Design review: a minibinder against an HrpB1 family protein

The target is the HrpB1 family type III secretion system apparatus protein from Burkholderiaceae.

Target sequence: MDVLKDRPQCPSGVVGAIVDLVRVALARAGTPQQVDIDDLEHLVEGLHLLRPDSAEFAFFDGWLHMVRQEWSEAEWLFRDLVERSVCVPASKGMLLQCLKARQEVGWQEEARTLLEEGGNKDVERLAKVLLASEELKQAVATAKRTGHFVAPDSALAFENGAHAEDSVADATPSPSSSDMLLTMQYMRV

Starting minibinder, the first parent sequence: SPLSRGELLAEIAEQAGFDKYLDADDPLSRRVRDRTRAYAENRFSISIPELLERIFALIAASR

Modelled complex:
Amino acid sequence: MDVLKDRPQCPSGVVGAIVDLVRVALARAGTPQQVDIDDLEHLVEGLHLLRPDSAEFAFFDGWLHMVRQEWSEAEWLFRDLVERSVCVPASKGMLLQCLKARQEVGWQEEARTLLEEGGNKDVERLAKVLLASEELKQAVATAKRTGHFVAPDSALAFENGAHAEDSVADATPSPSSSDMLLTMQYMRV
Amino acid sequence: SPLSRGELLAEIAEQAGFDKYLDADDPLSRRVRDRTRAYAENRFSISIPELLERIFALIAASR
Repeated sequence: MDVLKDRPQCPSGVVGAIVDLVRVALARAGTPQQVDIDDLEHLVEGLHLLRPDSAEFAFFDGWLHMVRQEWSEAEWLFRDLVERSVCVPASKGMLLQCLKARQEVGWQEEARTLLEEGGNKDVERLAKVLLASEELKQAVATAKRTGHFVAPDSALAFENGAHAEDSVADATPSPSSSDMLLTMQYMRV
Repeated sequence: SPLSRGELLAEIAEQAGFDKYLDADDPLSRRVRDRTRAYAENRFSISIPELLERIFALIAASR
């Protein structure tokens, strides 16, 4: 007899607490408040043991892969979740991030498809951010080759939408416009 | 100002369908969630079975 199958069923409130813990800890990855990733992995394994038939917990395995920058593994997991309609549309957003991180051909078309589909404001916001960031990056790269910069509309929207909460960044643009644009790119990293 | 990439991914994950486990907002469920967050912030160094045992004990003491 499997010892794990003999355990009392964990109440949903306890499962929910562990889910909340894993979600918060994954959100803090890469920050000074991050939790040890090995502990996170053990908690996710624990979720699978407590609810082996809950397909949605694979979402955390995919997110862990993203935190470890294991993009191929994350992509495979999120593609499987999307195909099974598990955790959608969130899984589509995570898949898009993986496609972009791997620079897979067609990621921009997928981002535009998600914007056309709608249905989730946060997934739409991710798609917009990824497209705008890439457009600005390409405009800067073109300017470096040609000596002529044409600001994309998405980058102008970022500048017009910038809020005063970053008011401590007060550098006046110099007459060397290329340096100003590189400074904006640097400040977004 | 826009959210960081990690914060945006976290907001996406909030809508991934885990609300069915988090809708329990009774005092017991809230206490368990608060305690598990406190353990995570202190960097857990205990095994998963030991963590679960402590959570079950917390639930039993709250009944």

Every structure and outcome described here is a computed prediction, and only experiments could confirm any of it.

The first step combines E11I and I48Y. On the binder's helix 1, E11 forms a salt bridge with target R125 while sitting close to the like-charged D122; on helix 3, I48 packs against target L43. The predicted effect is strongly negative, and the parent sequence stands. Neither new side chain has a reliable modelled position. I11 gives up the charge that paired with R125, and Y48 brings bulk and a hydroxyl to a greasy contact; either may contribute, and the step cannot separate them.

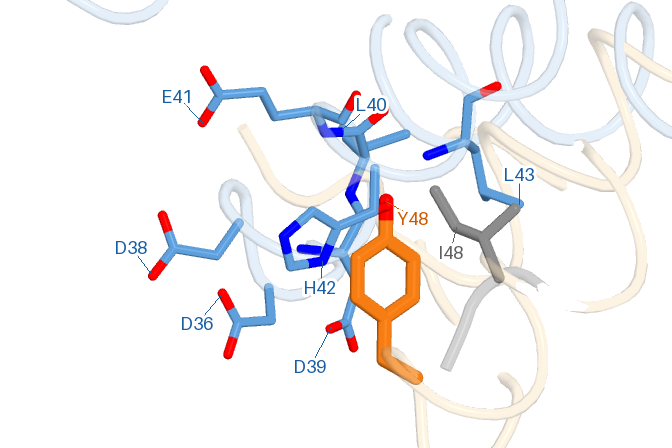
Close-up of I48Y, with the old side chain in gray, the new one in orange and target residues including D39, H42 and L43 in blue; the variant is laid onto the earlier design's pose. Only one of the repeated predictions is pictured each time, with dashes for its possible hydrogen bonds; the description keeps to bonds found in a majority of the models.

The next step returns to helix 3 with I48L alone, again starting from an isoleucine that touches target L43. Here the modelled interface improves, so L48 joins the parent sequence. The leucine reaches both L21 and L43 of the target. The binder shifts in its pose and E11 loses its salt bridge with R125, so the likely gain is a better hydrophobic fit around L48 that outweighs the lost charge pair.

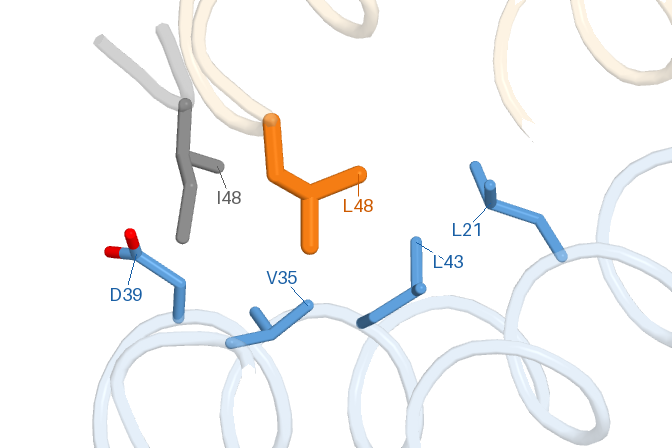
Close-up of I48L beside target residues L21, V35, D39 and L43, with the old binder laid onto the new pose.

S4I and L51M come together in the following step. S4, in the loop before helix 1, has no lasting target contact, while L51 on helix 3 packs against target L21. The modelled interface deteriorates, and both edits are dropped. I4 does find L130, but M51 has only a marginal contact with L21, and binder R5 loses its hydrogen bond to Q97 as the pose shifts. The new hydrophobic contact probably does not repay those losses, though the edits are not tested apart.

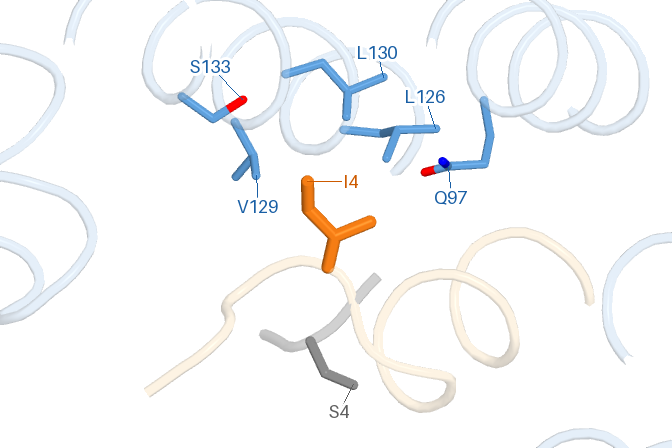
Close-up of S4I near target residues Q97, L126, V129, L130 and S133, with the old binder laid onto the new pose.

F18Y is a single edit in the loop after helix 1. F18 sits among target residues V19, E56, F57, F59 and F60. The predicted effect is strongly negative, so F18 stays. The model finds no dependable placement for Y18. Since the edit essentially adds a hydroxyl, a polar group in a largely aromatic, hydrophobic pocket is the likely problem.

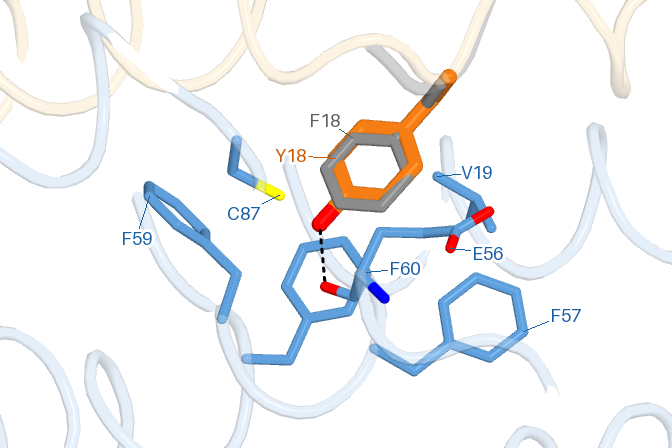
Close-up of F18Y with target residues V19, E56, F57, F59, F60 and C87.

S1Y and E7T form the next step. S1 lies at the binder's start and E7 on helix 1, and neither holds a steady contact with the target. The predicted effect is negative, and the parent sequence is unchanged. Y1 and T7 make no steady contacts either. Elsewhere, E11 regains its salt bridge with R125 while R5 loses its hydrogen bond to Q97. These mixed changes do not explain the result.

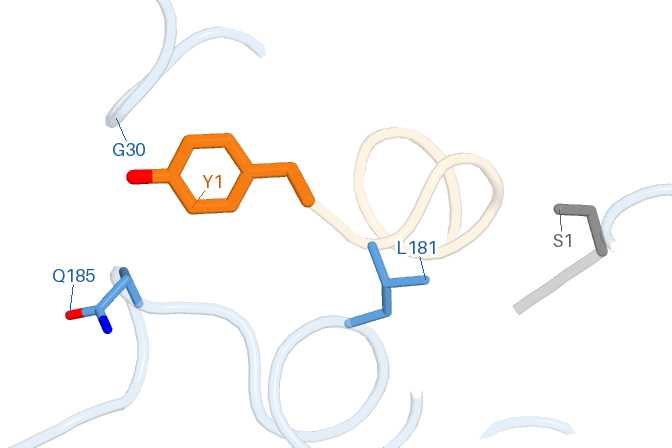
Close-up of S1Y near target residues G30, L181 and Q185, with the old binder laid onto the new pose.

Now A13L is paired with S45T. A13, on helix 1, packs against target F59 and W63; S45, in the loop before helix 3, touches nothing steadily. The modelled interface deteriorates sharply, and neither edit is kept. Both new residues lack a trustworthy position. Leucine is much larger than alanine, so crowding against the aromatic residues is a reasonable suspicion, but the pairing leaves it unproven.

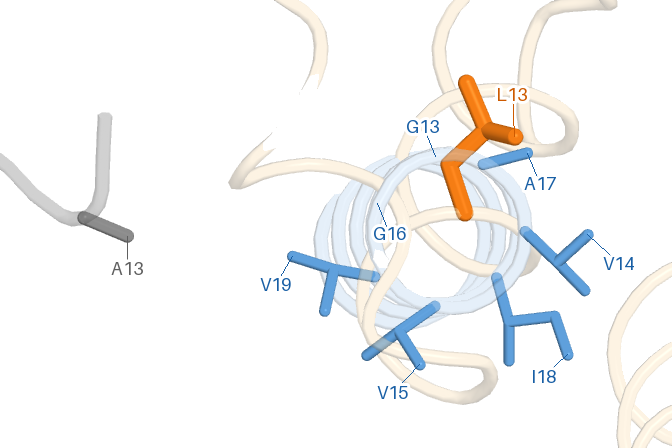
Close-up of A13L with target residues including G13, V15, A17 and V19, the variant laid onto the earlier design's pose.

A broader step makes R5F, E14R, N42G and A60E at once. On helix 1, R5 hydrogen-bonds to target Q97, packs on L130 and forms a salt bridge with D166, while E14 only grazes R23. N42, in a loop, and A60, on helix 3, have no steady contacts. The predicted effect is positive, and all four edits enter the parent sequence. F5 now packs against Q97, L126 and M187. R14 packs against R23 despite the like charge, and L9 gains W63 while A13 gains R23; L22 loses G16. Hydrophobic contact by F5 may help, but the credit belongs to the group.

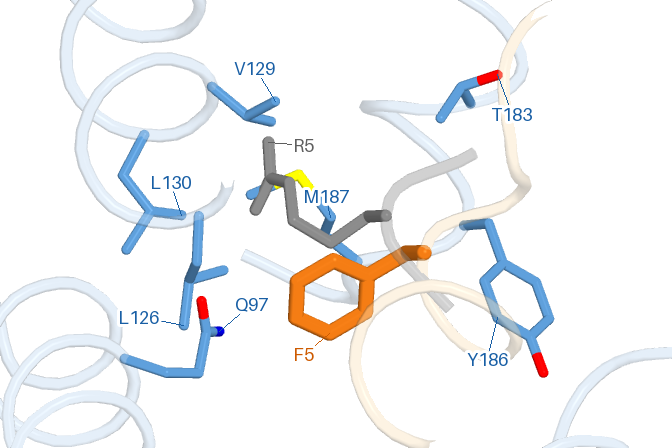
Close-up of R5F with target residues Q97, L126, V129, L130, T183, Y186 and M187.

S4A and Y39N follow. S4 still lacks a steady contact, and Y39, on helix 2, packs against target L21. The predicted effect is strongly negative, leaving the parent sequence as it was. No confident placement emerges for A4 or N39. Asparagine is smaller and more polar than tyrosine, so it probably suits L21 less well, though S4A cannot be excluded as a cause.

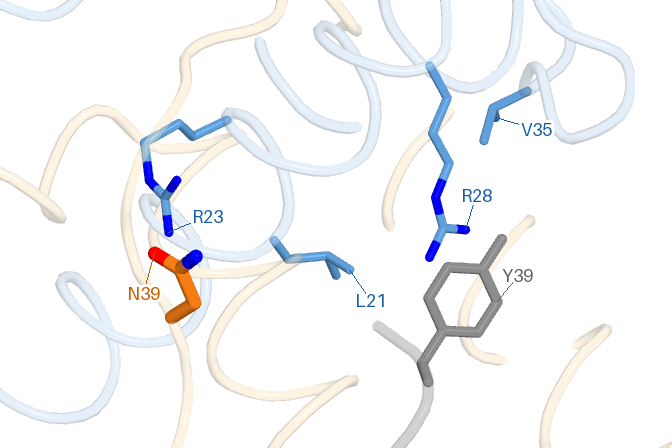
Close-up of Y39N near target residues L21, R23, R28 and V35, with the variant laid onto the earlier design's pose.

Another paired step brings F18H and I59K. F18 remains among V19, E56, F57, F59 and F60, and I59, on helix 3, packs against target C10 and V14. The modelled interface deteriorates badly, and both edits are set aside. The pose of H18 and K59 is uncertain. Each edit puts a more polar side chain where a hydrophobic one met mostly nonpolar neighbors, a plausible shared cause.

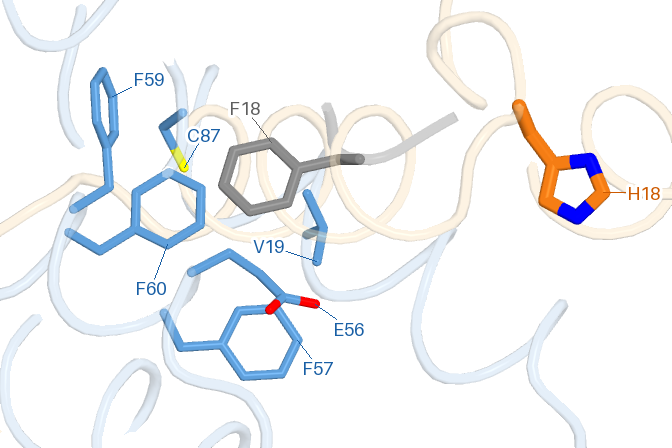
Close-up of F18H with target residues V19, E56, F57, F59, F60 and C87, the variant laid onto the earlier design's pose.

L9F and P49R are tried next. L9, on helix 1, packs against target W63 and M94; P49, on helix 3, packs against D39. The modelled interface improves, and both edits carry forward. F9 keeps its neighbors and adds M66, Q97 and L126, while R49 adds a salt bridge with D39. F5 gains V129 but loses Q97. Wider aromatic contact and a new charge pair are both plausible contributors, with no way to divide the credit.

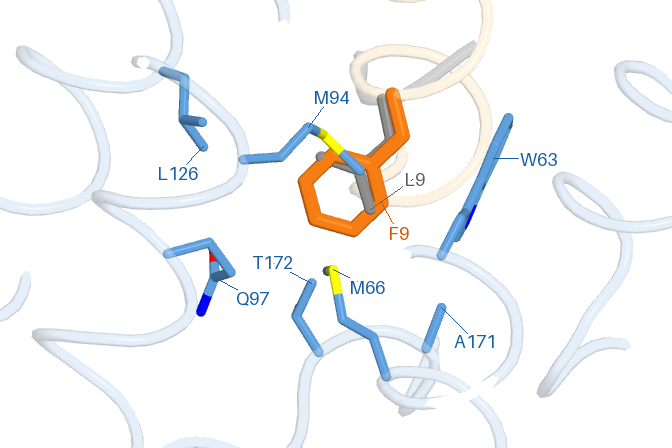
Close-up of L9F with target residues including W63, M66, M94, Q97 and L126.

The next step is A24S with E60D. A24, in the loop before helix 2, only brushes target S12 and G13, and E60, on helix 3, forms a salt bridge with R7. The predicted effect is positive, so both changes are adopted. The S24 side chain hydrogen-bonds to the backbone of G13, whereas D60 loses the bridge to R7. Y21 gains E56, and F56 gains G46 and L50. The new hydrogen bond may help, but the pair is not separated.

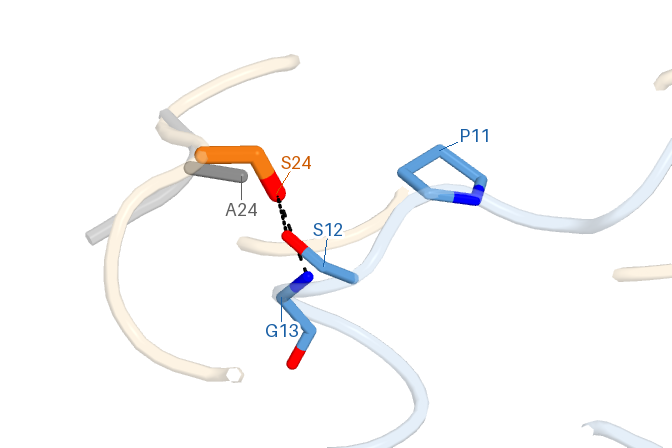
Close-up of A24S beside target residues P11, S12 and G13.

L52E and F56V both fall on helix 3, where L52 packs against target H42 and L43, and F56 against G46 and L50. The predicted effect is strongly negative, and the parent sequence is retained. Neither replacement is placed with confidence. A charge beside L43 and a smaller side chain near L50 would both be expected to weaken hydrophobic packing, but their shares are unknown.

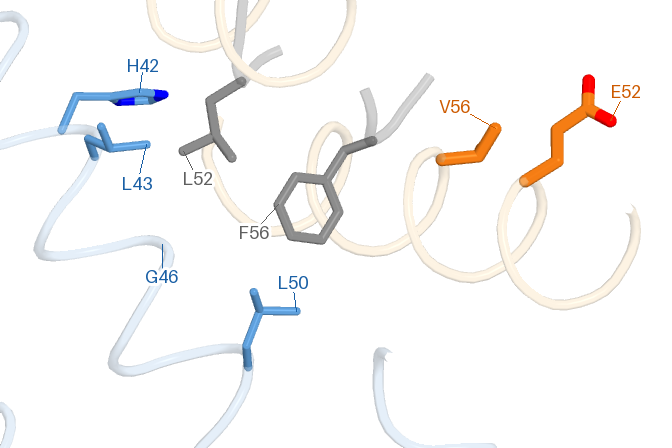
Close-up of L52E and F56V with target residues H42, L43, G46 and L50.

F18Y is tested again, now on the updated parent sequence, where F18 packs against V19, E56, F57 and F60. The predicted effect is negative, though less severely than before, and phenylalanine stays. This time Y18 has a modelled position, but it keeps only V19. The added hydroxyl again looks like a poor match for this hydrophobic pocket.

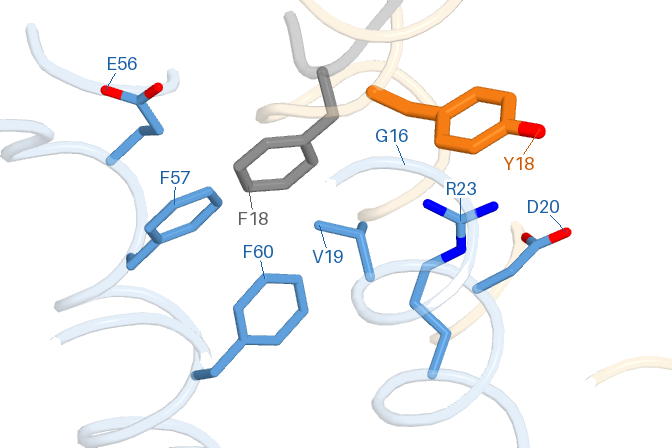
Close-up of F18Y with target residues including V19, E56, F57 and F60.

T36V is a lone edit on helix 2, where T36 packs against target A17 and L21. The modelled interface deteriorates sharply, and the edit is rejected. V36 touches the same two residues, yet the pose shifts: R49 loses D39 entirely, and L52 loses H42. Those distant losses fit the result, but the local contacts do not explain why so similar a side chain triggers them.

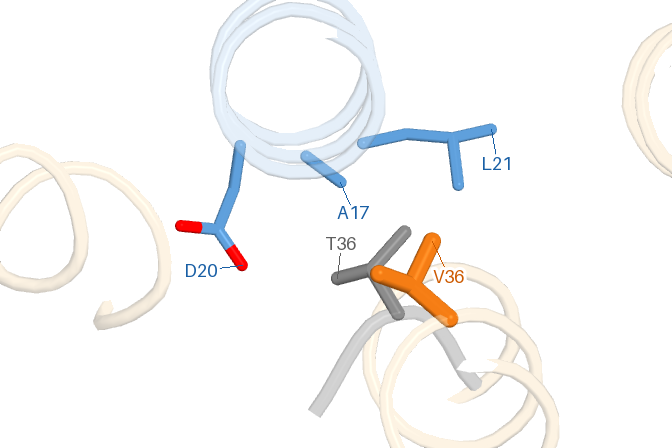
Close-up of T36V with target residues A17, D20 and L21.

A16V and L22K sit in the loop after helix 1. A16 packs against target C87, and L22 has no steady contact. The predicted effect is neutral, and the parent sequence remains in place. V16 adds E56, F59 and F60 to C87, while K22 still touches nothing steadily. A13 gains W63 and Y21 gains R51, but F18 loses V19, E56 and F57. The gains and losses may simply offset one another.

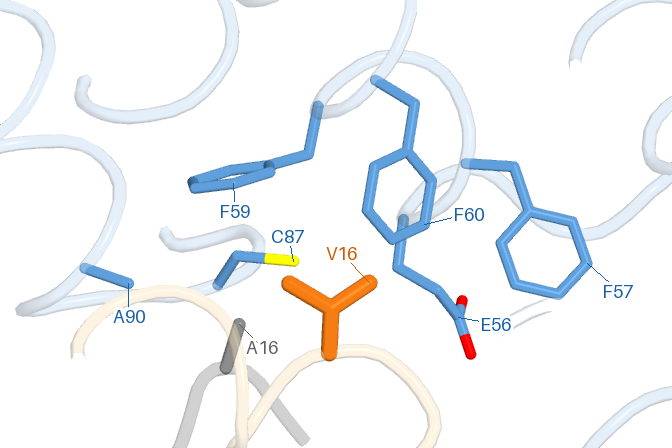
Close-up of A16V with target residues E56, F57, F59, F60, C87 and A90.

The overall best is therefore the parent sequence that emerged from the A24S and E60D step. Compared with the starting design, its predicted effect is strongly positive, and its interface is modelled with confidence.

Final sequence: SPLSFGELFAEIARQAGFDKYLDSDDPLSRRVRDRTRAYAEGRFSISLRELLERIFALIDASR

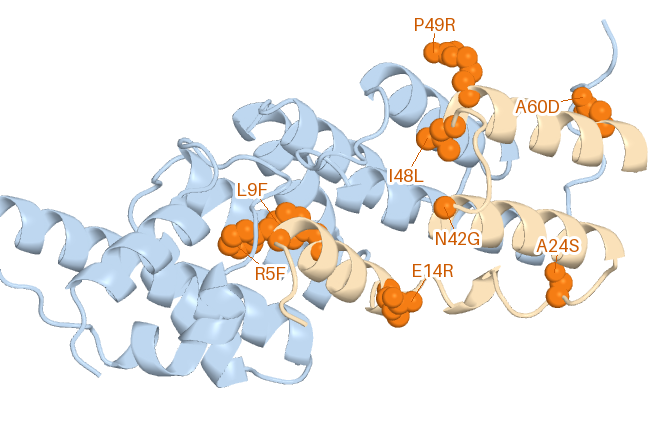
The whole final complex, with the target in pale blue, the binder in pale orange and the side chains that differ from the start as orange spheres.

What this target appears to want is a largely hydrophobic face with a few well-placed polar contacts. On helix 1, the predictions favor aromatic side chains at positions 5 and 9, facing L126 and its neighbors, though both arrived in combined steps. Keep position 13 small, a tentative lesson because A13L was paired. In the following loop, F18 is the firmest requirement: tyrosine loses alone in two backgrounds, and histidine loses in a pair. K20, which pairs with E56, and Y21, which hydrogen-bonds to S54 and E56, are untested but worth preserving.

On helix 3, leucine at 48 is favored over isoleucine by a clean comparison. L51, L52, F56 and I59 are best kept hydrophobic, although every edit there was paired. R49 suits D39, and S24 offers a hydrogen bond to the backbone of G13; both come from favorable pairs. On helix 2, keep T36, whose replacement by valine fails alone, and preferably Y39. Above all, the predictions advise against placing polar or charged groups in the hydrophobic contacts, and against assuming that a new contact will repay a shifted pose.